User: Which surface does this minibinder cover on its target, a PPOX class F420-dependent oxidoreductase from a Candidatus Bathyarchaeota archaeon?

Target: METRNTTQPAGVDPPTAKLADLAAEQYLVIETYRKNGDPVRTPVWFVEHQGIIYVRTNRDTGKVKRIRRNPHVRIAPSTARGIPKSDWIEAEAIIIASEGEAKAAFSLLKTKYGIQYRLIRFIHWLQTRKDRSVALRIRI

Starting binder: MDELEKLKFGKLIKEKLDELLKEEGYSSARLAKALNKNDDYDDDDDDYSYYFKFYLYPDNGKPVYELDIYINSDGDANIEIKEVKQ

Computed backbone of the complex, before any changes:
């Protein structure tokens, strides 16, 4: 007689094989939803660390607005244009509020992408002359 | 961006690429294409608005690389790199 008392979101361990397959990929496509339920698919850089997927994006984008409204998303490894390479994976996305956690996520992304990261940051700076970045936490 | 602004933007990207790639043994980035699409005014639309293609040329016998940069209407940029095969 075993009741499933949920202690805290101690993190259901995500399937390790799916996370390992993602770790080698350069892009995820993230599917977020408009108010009417229509999907919007955007390619993002990401890094996997200790079962958590981190993404850096601009706080003023549509994907961030959509995630604030509805944190349920789908992800798949993808091309730079957002074409999925495999089946969709159901996930939850949250905007990271902790400055310390966001900085740690950015550091992981910088390490993963190297010189490409520096180029992309320069391109983003050219457009707005401001750093409007936020970090997303995605759990499968 | 109009056509002149796109070329100016591409020139700034080229200058940054030349700077970043110097220590990797690449002497120059050549801007091959600079294209735009009509912007959609829907703020939930993440279509790409601009595209830049560069070729990265080495100082030595290293491979030539093709670099594609996609910039969507929100200003997010995505990069794709692949080796140019003969």
């Amino acid at each position: 007689m075993e009741t499933r008392n949920t202690t805290q979101p101690a993190g259901v361990d995500p399937p390790t094989a799916k996370l390992a397959d993602l770790a080698a990929e350069q892009y995820l496509v993230i599917e977020t939803y408009r108010k009417n339920g229509d999907p919007v698919r955007t390619p993002v850089w990401f890094v996997e660390h200790q079962g958590i997927i981190y993404v850096r994006t601009n706080r003023d984008t549509g994907k961030v607005k959509r995630i604030r409204r509805n944190p349920h998303v789908r992800i798949a490894p993808s091309t730079a244009r957002g074409i999925p390479k495999s089946d969709w994976i159901e996930a939850e996305a949250i905007i990271i509020a902790s400055e310390g956690e966001a900085k740690a996520a950015f550091s992981l992304l910088k390490t993963k992408y190297g010189i490409q990261y520096r180029l992309i940051r320069f391109i983003h700076w050219l457009q707005t002359r401001k750093d409007r970045s936020v970090a997303l936490r995605i759990r499968i | 961006m109009d056509e002149l602004e796109k070329l100016k933007f591409g020139k700034l990207i080229k200058e940054k690429l030349d700077e970043l790639l110097k220590e990797e043994g690449y002497s120059s980035a050549r801007l091959a294409k600079a294209l735009n699409k009509n912007d959609d005014y829907d703020d939930d639309d993440d279509d790409y608005s601009y595209y830049f293609k560069f070729y990265l040329y080495p100082d030595n016998g290293k491979p030539v690389y093709e670099l594609d940069i996609y910039i969507n209407s929100d200003g997010d940029a995505n990069i794709e790199i692949k080796e140019v095969k003969q």

Advisor: It covers the target's largely hydrophobic helical stretch from Ile115 to Gln127, and a neighboring patch that includes Tyr27, Thr61, Lys63, Ala80 and Arg81. The binder uses mainly its first helix and last two strands. All structures and binding effects here are computed, not measured.

User: The first variant changes the binder's leucine 12 to tryptophan, aspartate 42 to lysine, isoleucine 71 to phenylalanine and aspartate 76 to methionine. Leu12 rests on target Leu126, Asp76 pairs with target Lys63, and the others only graze the target. Would ordering it give me a better binder?

Advisor: No, a far worse one is predicted, with no reliable placement on the target. Lost charge pairing or added bulk could be responsible.

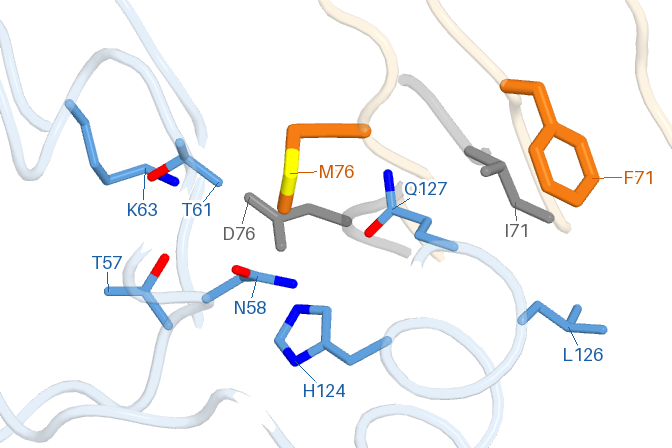
Aspartate 76 to methionine and isoleucine 71 to phenylalanine near target Lys63 and Gln127, with old side chains gray, new ones orange and target residues blue. Only one of the repeated predictions is pictured each time, with dashes for its possible hydrogen bonds; a bond that most other predictions lack is treated as absent in the text.

User: Which direction does binding move with aspartate 45 to histidine, tyrosine 48 to lysine, isoleucine 69 to arginine and aspartate 76 to asparagine? Besides Asp76's salt bridge, Ile69 meets target Ile123; the others contribute little contact.

Advisor: Sharply downward, in the prediction, and no convincing complex forms. Putting a charge beside hydrophobic Ile123 and neutralizing Lys63's partner are both plausible costs.

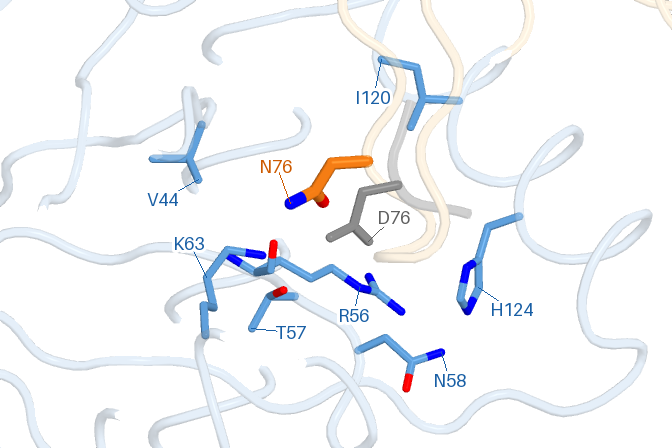
Aspartate 76 to asparagine, near target Thr57, Asn58 and Lys63.

User: Would you keep or drop isoleucine 79 to leucine? Ile79 lies against target Leu119 and Ile120, and its backbone hydrogen-bonds to target Tyr27.

Advisor: Either way; predicted binding hardly shifts, so the start remains the running best. Leucine retains those contacts and also reaches target Trp45 and Gln116. The site seems to accept either hydrophobic shape.

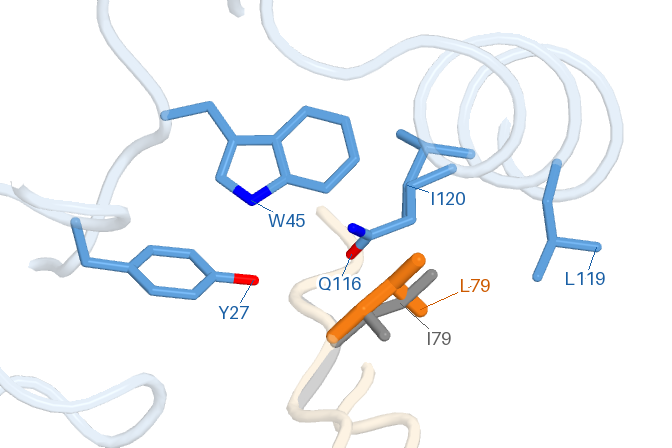
Isoleucine 79 to leucine, among target Tyr27, Trp45, Leu119 and Ile120.

User: Should alanine 77 to phenylalanine go into the affinity-maturation round? Ala77 touches target Ile123 and makes a backbone hydrogen bond to target His124.

Advisor: No; it is predicted to undermine binding severely, leaving no trustworthy pose. The binder's strand runs close to the target helix here, probably too close for a ring.

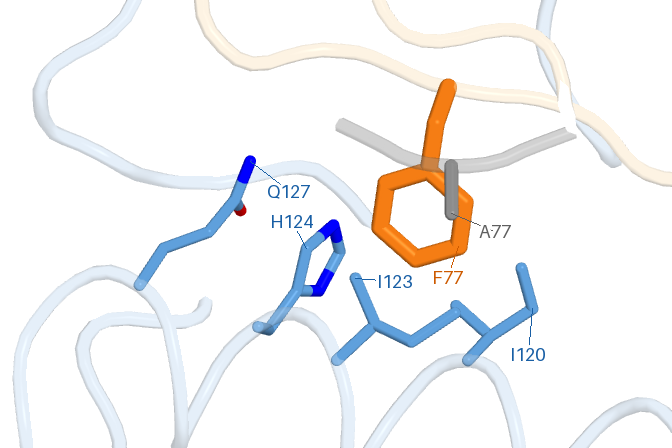
Alanine 77 to phenylalanine, beside target Ile123 and His124.

User: Leu20, in the binder's first helix, nestles against target Ile115, Arg118 and Leu119. Would leucine 20 to tyrosine give me a better binder?

Advisor: No, a worse one is expected. Tyrosine touches the same residues, so the contacts don't explain the decline.

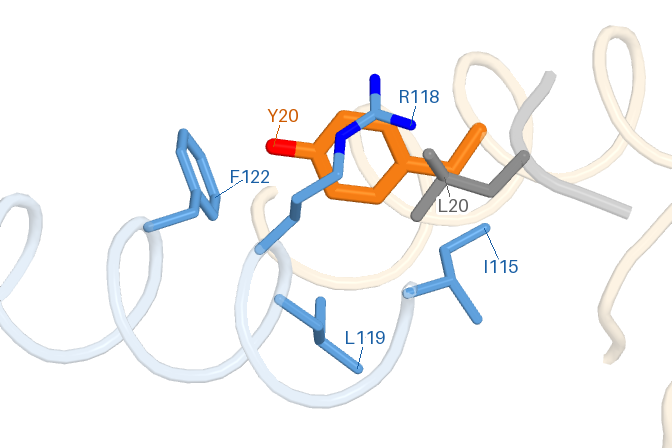
Leucine 20 to tyrosine, facing target Ile115, Arg118 and Leu119.

User: Where does binding go with phenylalanine 9 to leucine, serine 28 to threonine, tyrosine 50 to lysine and glutamate 66 to valine? Only Phe9 has steady contacts, with target Ile123, Leu126 and Gln127.

Advisor: Downward, as modelled. Leu9 loses Ile123 and only skims the other two, while Lys50 brushes Gln127. Losing the ring's broad surface is a likely cause, though the other substitutions may contribute.

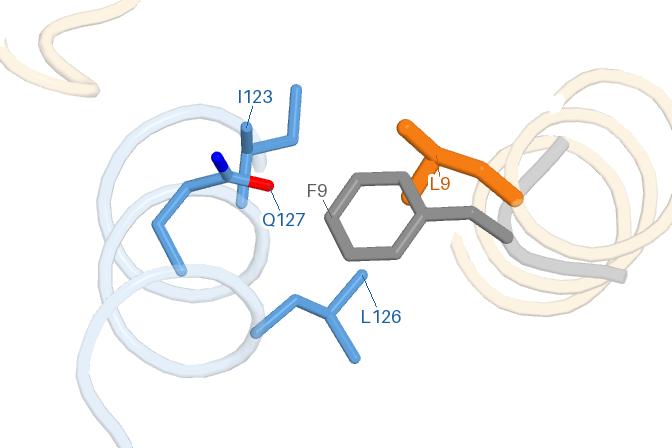
Phenylalanine 9 to leucine, by target Ile123, Leu126 and Gln127.

User: Keep or drop leucine 12 to phenylalanine, aspartate 42 to proline, aspartate 74 to glutamate and asparagine 78 to aspartate? Leu12 meets target Leu126, and Asp42 grazes target Arg34. Asp74 touches target Thr61 and hydrogen-bonds to Gly62's backbone, while Asn78 leans on target Tyr27.

Advisor: Drop it; predicted binding suffers badly. With no dependable structure for the complex, no single substitution can be blamed.

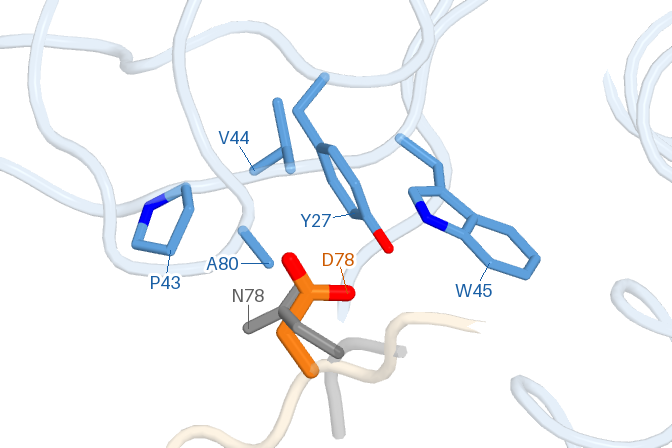
Asparagine 78 to aspartate, near target Tyr27, Pro43 and Trp45.

User: Should leucine 17 to valine go into affinity maturation? Leu17 contacts target Leu119 from the first helix.

Advisor: No; it seems to weaken binding in the model. Val17 still reaches Leu119, and binder Lys16 now touches it too. The shorter, branched valine may fill the space less well, and it generally suits helices less than leucine does.

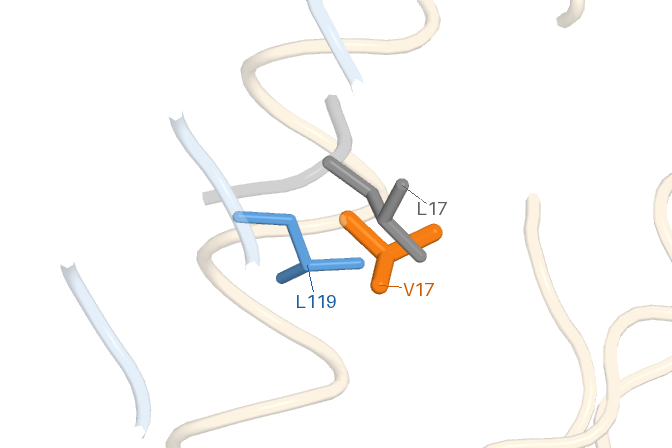
Leucine 17 to valine, opposite target Leu119.

User: Would I get a better binder from aspartate 42 to tryptophan, aspartate 43 to threonine, aspartate 74 to serine and alanine 77 to lysine? The first two sit in a loop with little target contact; Asp74 bonds to target Gly62, and Ala77 to target His124.

Advisor: No, a worse one is predicted, and the binder shifts position. Trp42 meets target Pro43 and forms a backbone hydrogen bond with Arg81. Lys77 hydrogen-bonds to target His124 and Gln127, but Ser74 loses the Gly62 bond. The new contacts may come at the expense of the original fit.

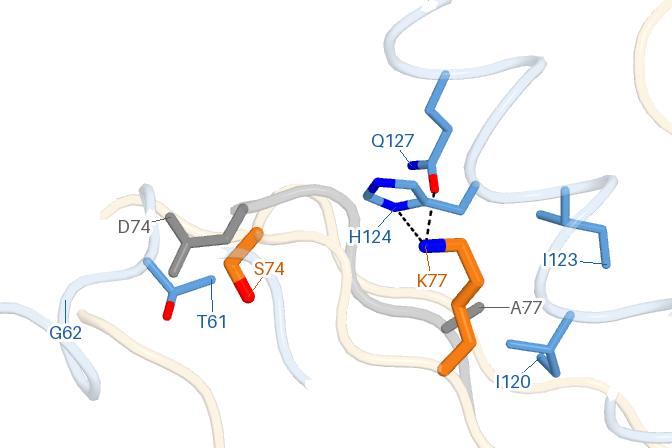
Alanine 77 to lysine and aspartate 74 to serine, with target Thr61, Gly62, His124 and Gln127.

User: Which way does binding move with leucine 12 to methionine, tyrosine 70 to aspartate, glycine 75 to valine and isoleucine 81 to valine? Leu12 touches target Leu126, Tyr70 covers target Ala80 and hydrogen-bonds to Arg81, Gly75 grazes target His124 and Gln127, and Ile81 meets target Gln116.

Advisor: The prediction points downward. Met12 keeps Leu126, Asp70 forms a salt bridge with Arg81, and Val75 reaches target Asn58. However, the Ala80 contact disappears and Val81 scarcely reaches Gln116, so lost packing may outweigh the charge pairing.

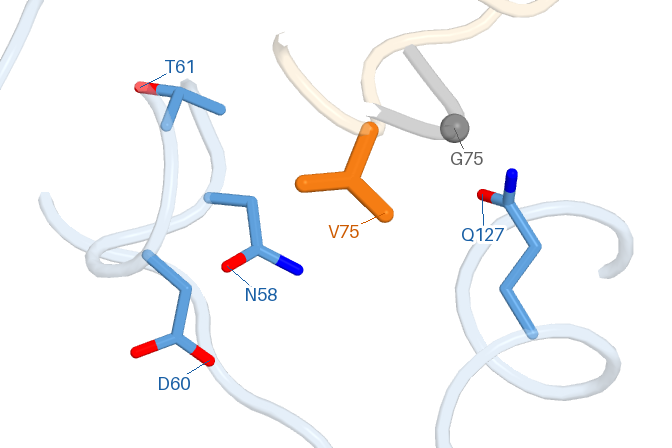
Glycine 75 to valine, near target Asn58, Thr61 and Gln127.

User: Would you keep aspartate 46 to alanine, tyrosine 70 to tryptophan, aspartate 74 to glutamate and isoleucine 79 to leucine? Asp46 has no steady partner. Tyr70 faces target Ala80 and Arg81, Asp74 target Thr61 and Gly62, and Ile79 target Tyr27, Leu119 and Ile120.

Advisor: Keep it; predicted binding improves, and all four substitutions enter the running best. Trp70 lies over Ala80 and Arg81 without the hydrogen bond. Glu74 retains the old contacts and adds a salt bridge to target Arg66, while Leu79 again reaches Trp45 and Gln116. Since Leu79 alone is neutral, the broader ring or longer acid may help, but neither is isolated.

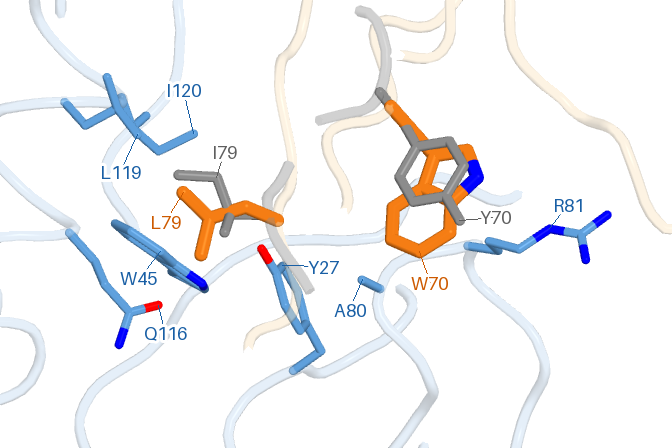
Isoleucine 79 to leucine and tyrosine 70 to tryptophan, with target Trp45, Ala80, Arg81 and Leu119.

User: On that running best, should alanine 77 to leucine go into maturation? Ala77 still touches target Ile123 and bonds to His124.

Advisor: No; it is expected to undermine binding. Leucine touches target Ile120, Ile123 and His124, but the backbone bond goes. Binder Gly75 also loses its backbone bond to target Gln127, Glu74 leaves Thr61 and Asn78 leaves Tyr27. As with phenylalanine and lysine, extra bulk probably displaces the strand.

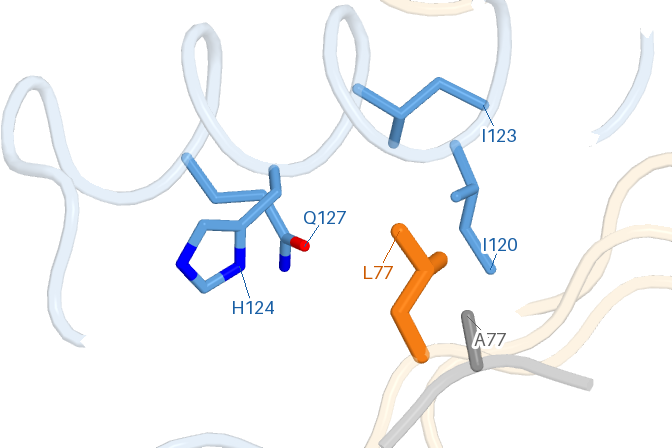
Alanine 77 to leucine, beside target Ile120, Ile123 and His124.

User: Would ordering phenylalanine 9 to tyrosine, glutamate 74 to tyrosine, aspartate 76 to glutamine and isoleucine 81 to histidine get me a better binder? Phe9 covers target Ile123, Leu126 and Gln127, the acids pair with target Arg66 and Lys63, and Ile81 meets target Gln116.

Advisor: No, a much worse one, by prediction. Tyr9 hydrogen-bonds to Gln127 but leaves Ile123, and His81 only brushes Gln116. Both salt bridges vanish, as do the backbone bonds from binder Gly75 and Ala77. Removing acids from a positively charged patch plausibly contributes.

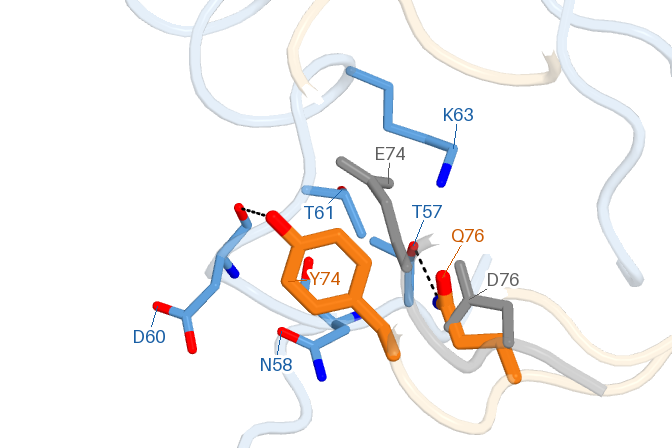
Glutamate 74 to tyrosine and aspartate 76 to glutamine near target Thr61 and Lys63, with the old binder laid onto the new pose.

User: Which direction does binding take with leucine 20 to serine? Leu20 still sits against target Ile115, Arg118 and Leu119.

Advisor: Downward, in the model. Serine only grazes Arg118 and loses both hydrophobic partners. Given tyrosine's result too, this spot seems to prefer a medium-sized nonpolar side chain.

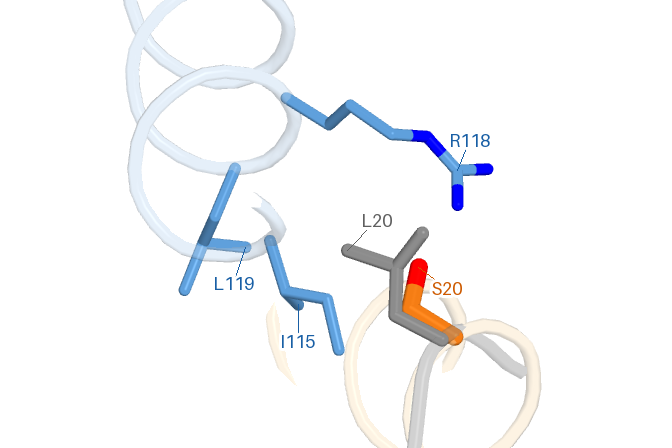
Leucine 20 to serine, facing target Ile115, Arg118 and Leu119.

User: Keep or drop aspartate 76 to glutamate? Asp76, in the binder's last strand, forms the salt bridge with target Lys63.

Advisor: Keep it; computed binding improves, making this the running best. Glu76 preserves the bridge, hydrogen-bonds to target Thr57 and rests against Thr61, although binder Ala77 loses touch with Ile123. The extra methylene probably lets the same charge reach more partners.

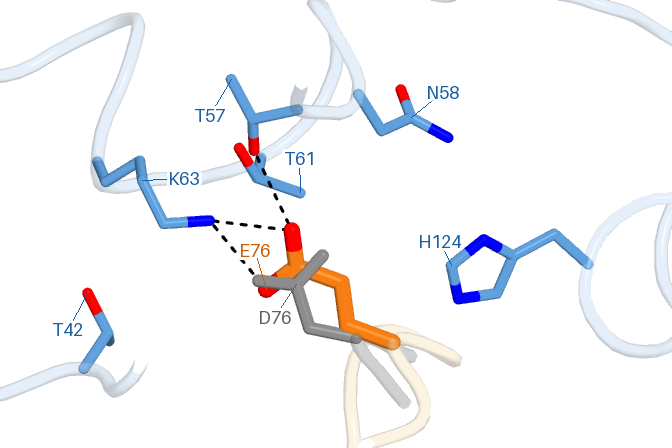
Aspartate 76 to glutamate, among target Thr57, Thr61 and Lys63.

User: Should isoleucine 13 to valine, leucine 17 to glutamine, aspartate 43 to glutamate and glutamate 80 to leucine go into maturation? Ile13 and Leu17 meet target Ile123 and Leu119, Asp43 now pairs with target Arg81, and Glu80 skims target Ala80.

Advisor: No; predicted binding falls steeply, and no credible pose emerges. Making the helix's hydrophobic face smaller and more polar is one possible cause.

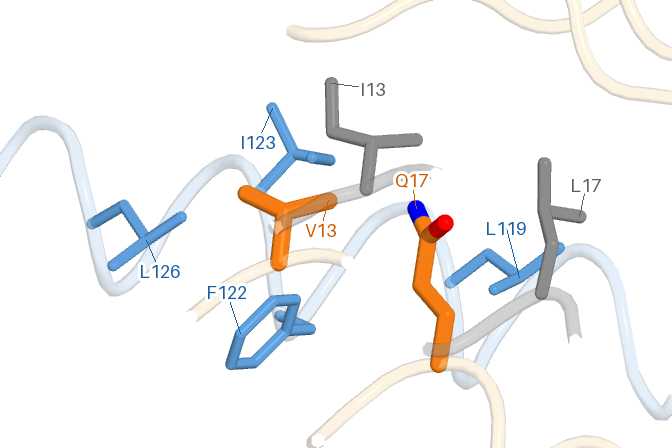
Isoleucine 13 to valine and leucine 17 to glutamine, opposite target Leu119 and Ile123.

User: Would leucine 12 to phenylalanine, isoleucine 13 to arginine, glutamate 24 to glutamine and leucine 79 to phenylalanine give me a better binder? The first three touch target Leu126, Ile123 and Ile115 respectively, and Leu79 sits among target Trp45, Gln116, Leu119 and Ile120.

Advisor: No, a far worse one is predicted. Phe79 and Gln24 keep the old contacts, and Phe12 adds target Trp125. But Arg13 trades Ile123 for Leu126, binder Phe9 loses Leu126 and Gln127, and Leu17 loses Leu119. The arginine may disrupt the hydrophobic meeting of the helices, though it isn't tested alone.

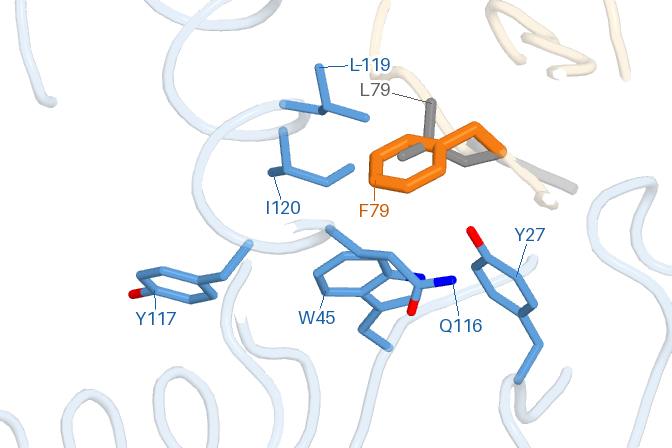
Leucine 79 to phenylalanine, among target Tyr27, Trp45, Leu119 and Ile120.

User: Which design is best overall, and what does this target want?

Advisor: The best carries aspartate 46 to alanine, tyrosine 70 to tryptophan, aspartate 74 to glutamate, aspartate 76 to glutamate and isoleucine 79 to leucine. It is predicted to bind far better than the start, with a confidently modelled interface.

Final binder: MDELEKLKFGKLIKEKLDELLKEEGYSSARLAKALNKNDDYDDDDADYSYYFKFYLYPDNGKPVYELDIWINSEGEANLEIKEVKQ

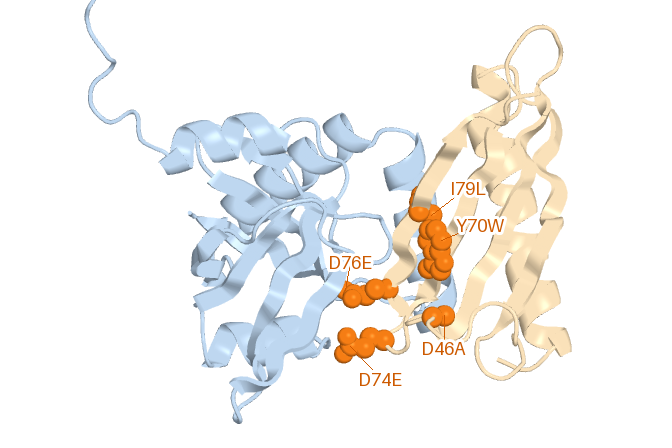
The whole final complex, with the target pale blue, the binder pale orange and side chains that differ from the start as orange spheres.

The predictions favor a hydrophobic face against target Ile115, Leu119, Ile123 and Leu126, supplied by binder Phe9, Leu12, Ile13, Leu17 and Leu20. Single substitutions most directly support leucine at 17 and 20. In the binder's last strand, they favor small Ala77, either leucine or isoleucine at 79, and backbone bonds to target Tyr27, His124 and Gln127.

Near target Thr61 and Lys63 they favor acids, most clearly Glu76. Glu74 and the aromatic Trp70, which covers target Ala80 and Arg81, have support only in combination. The predictions argue against bulk at binder position 77, against shrinking the helix's hydrophobic side chains or making them polar, and, less directly, against neutralizing the acids at 74 and 76.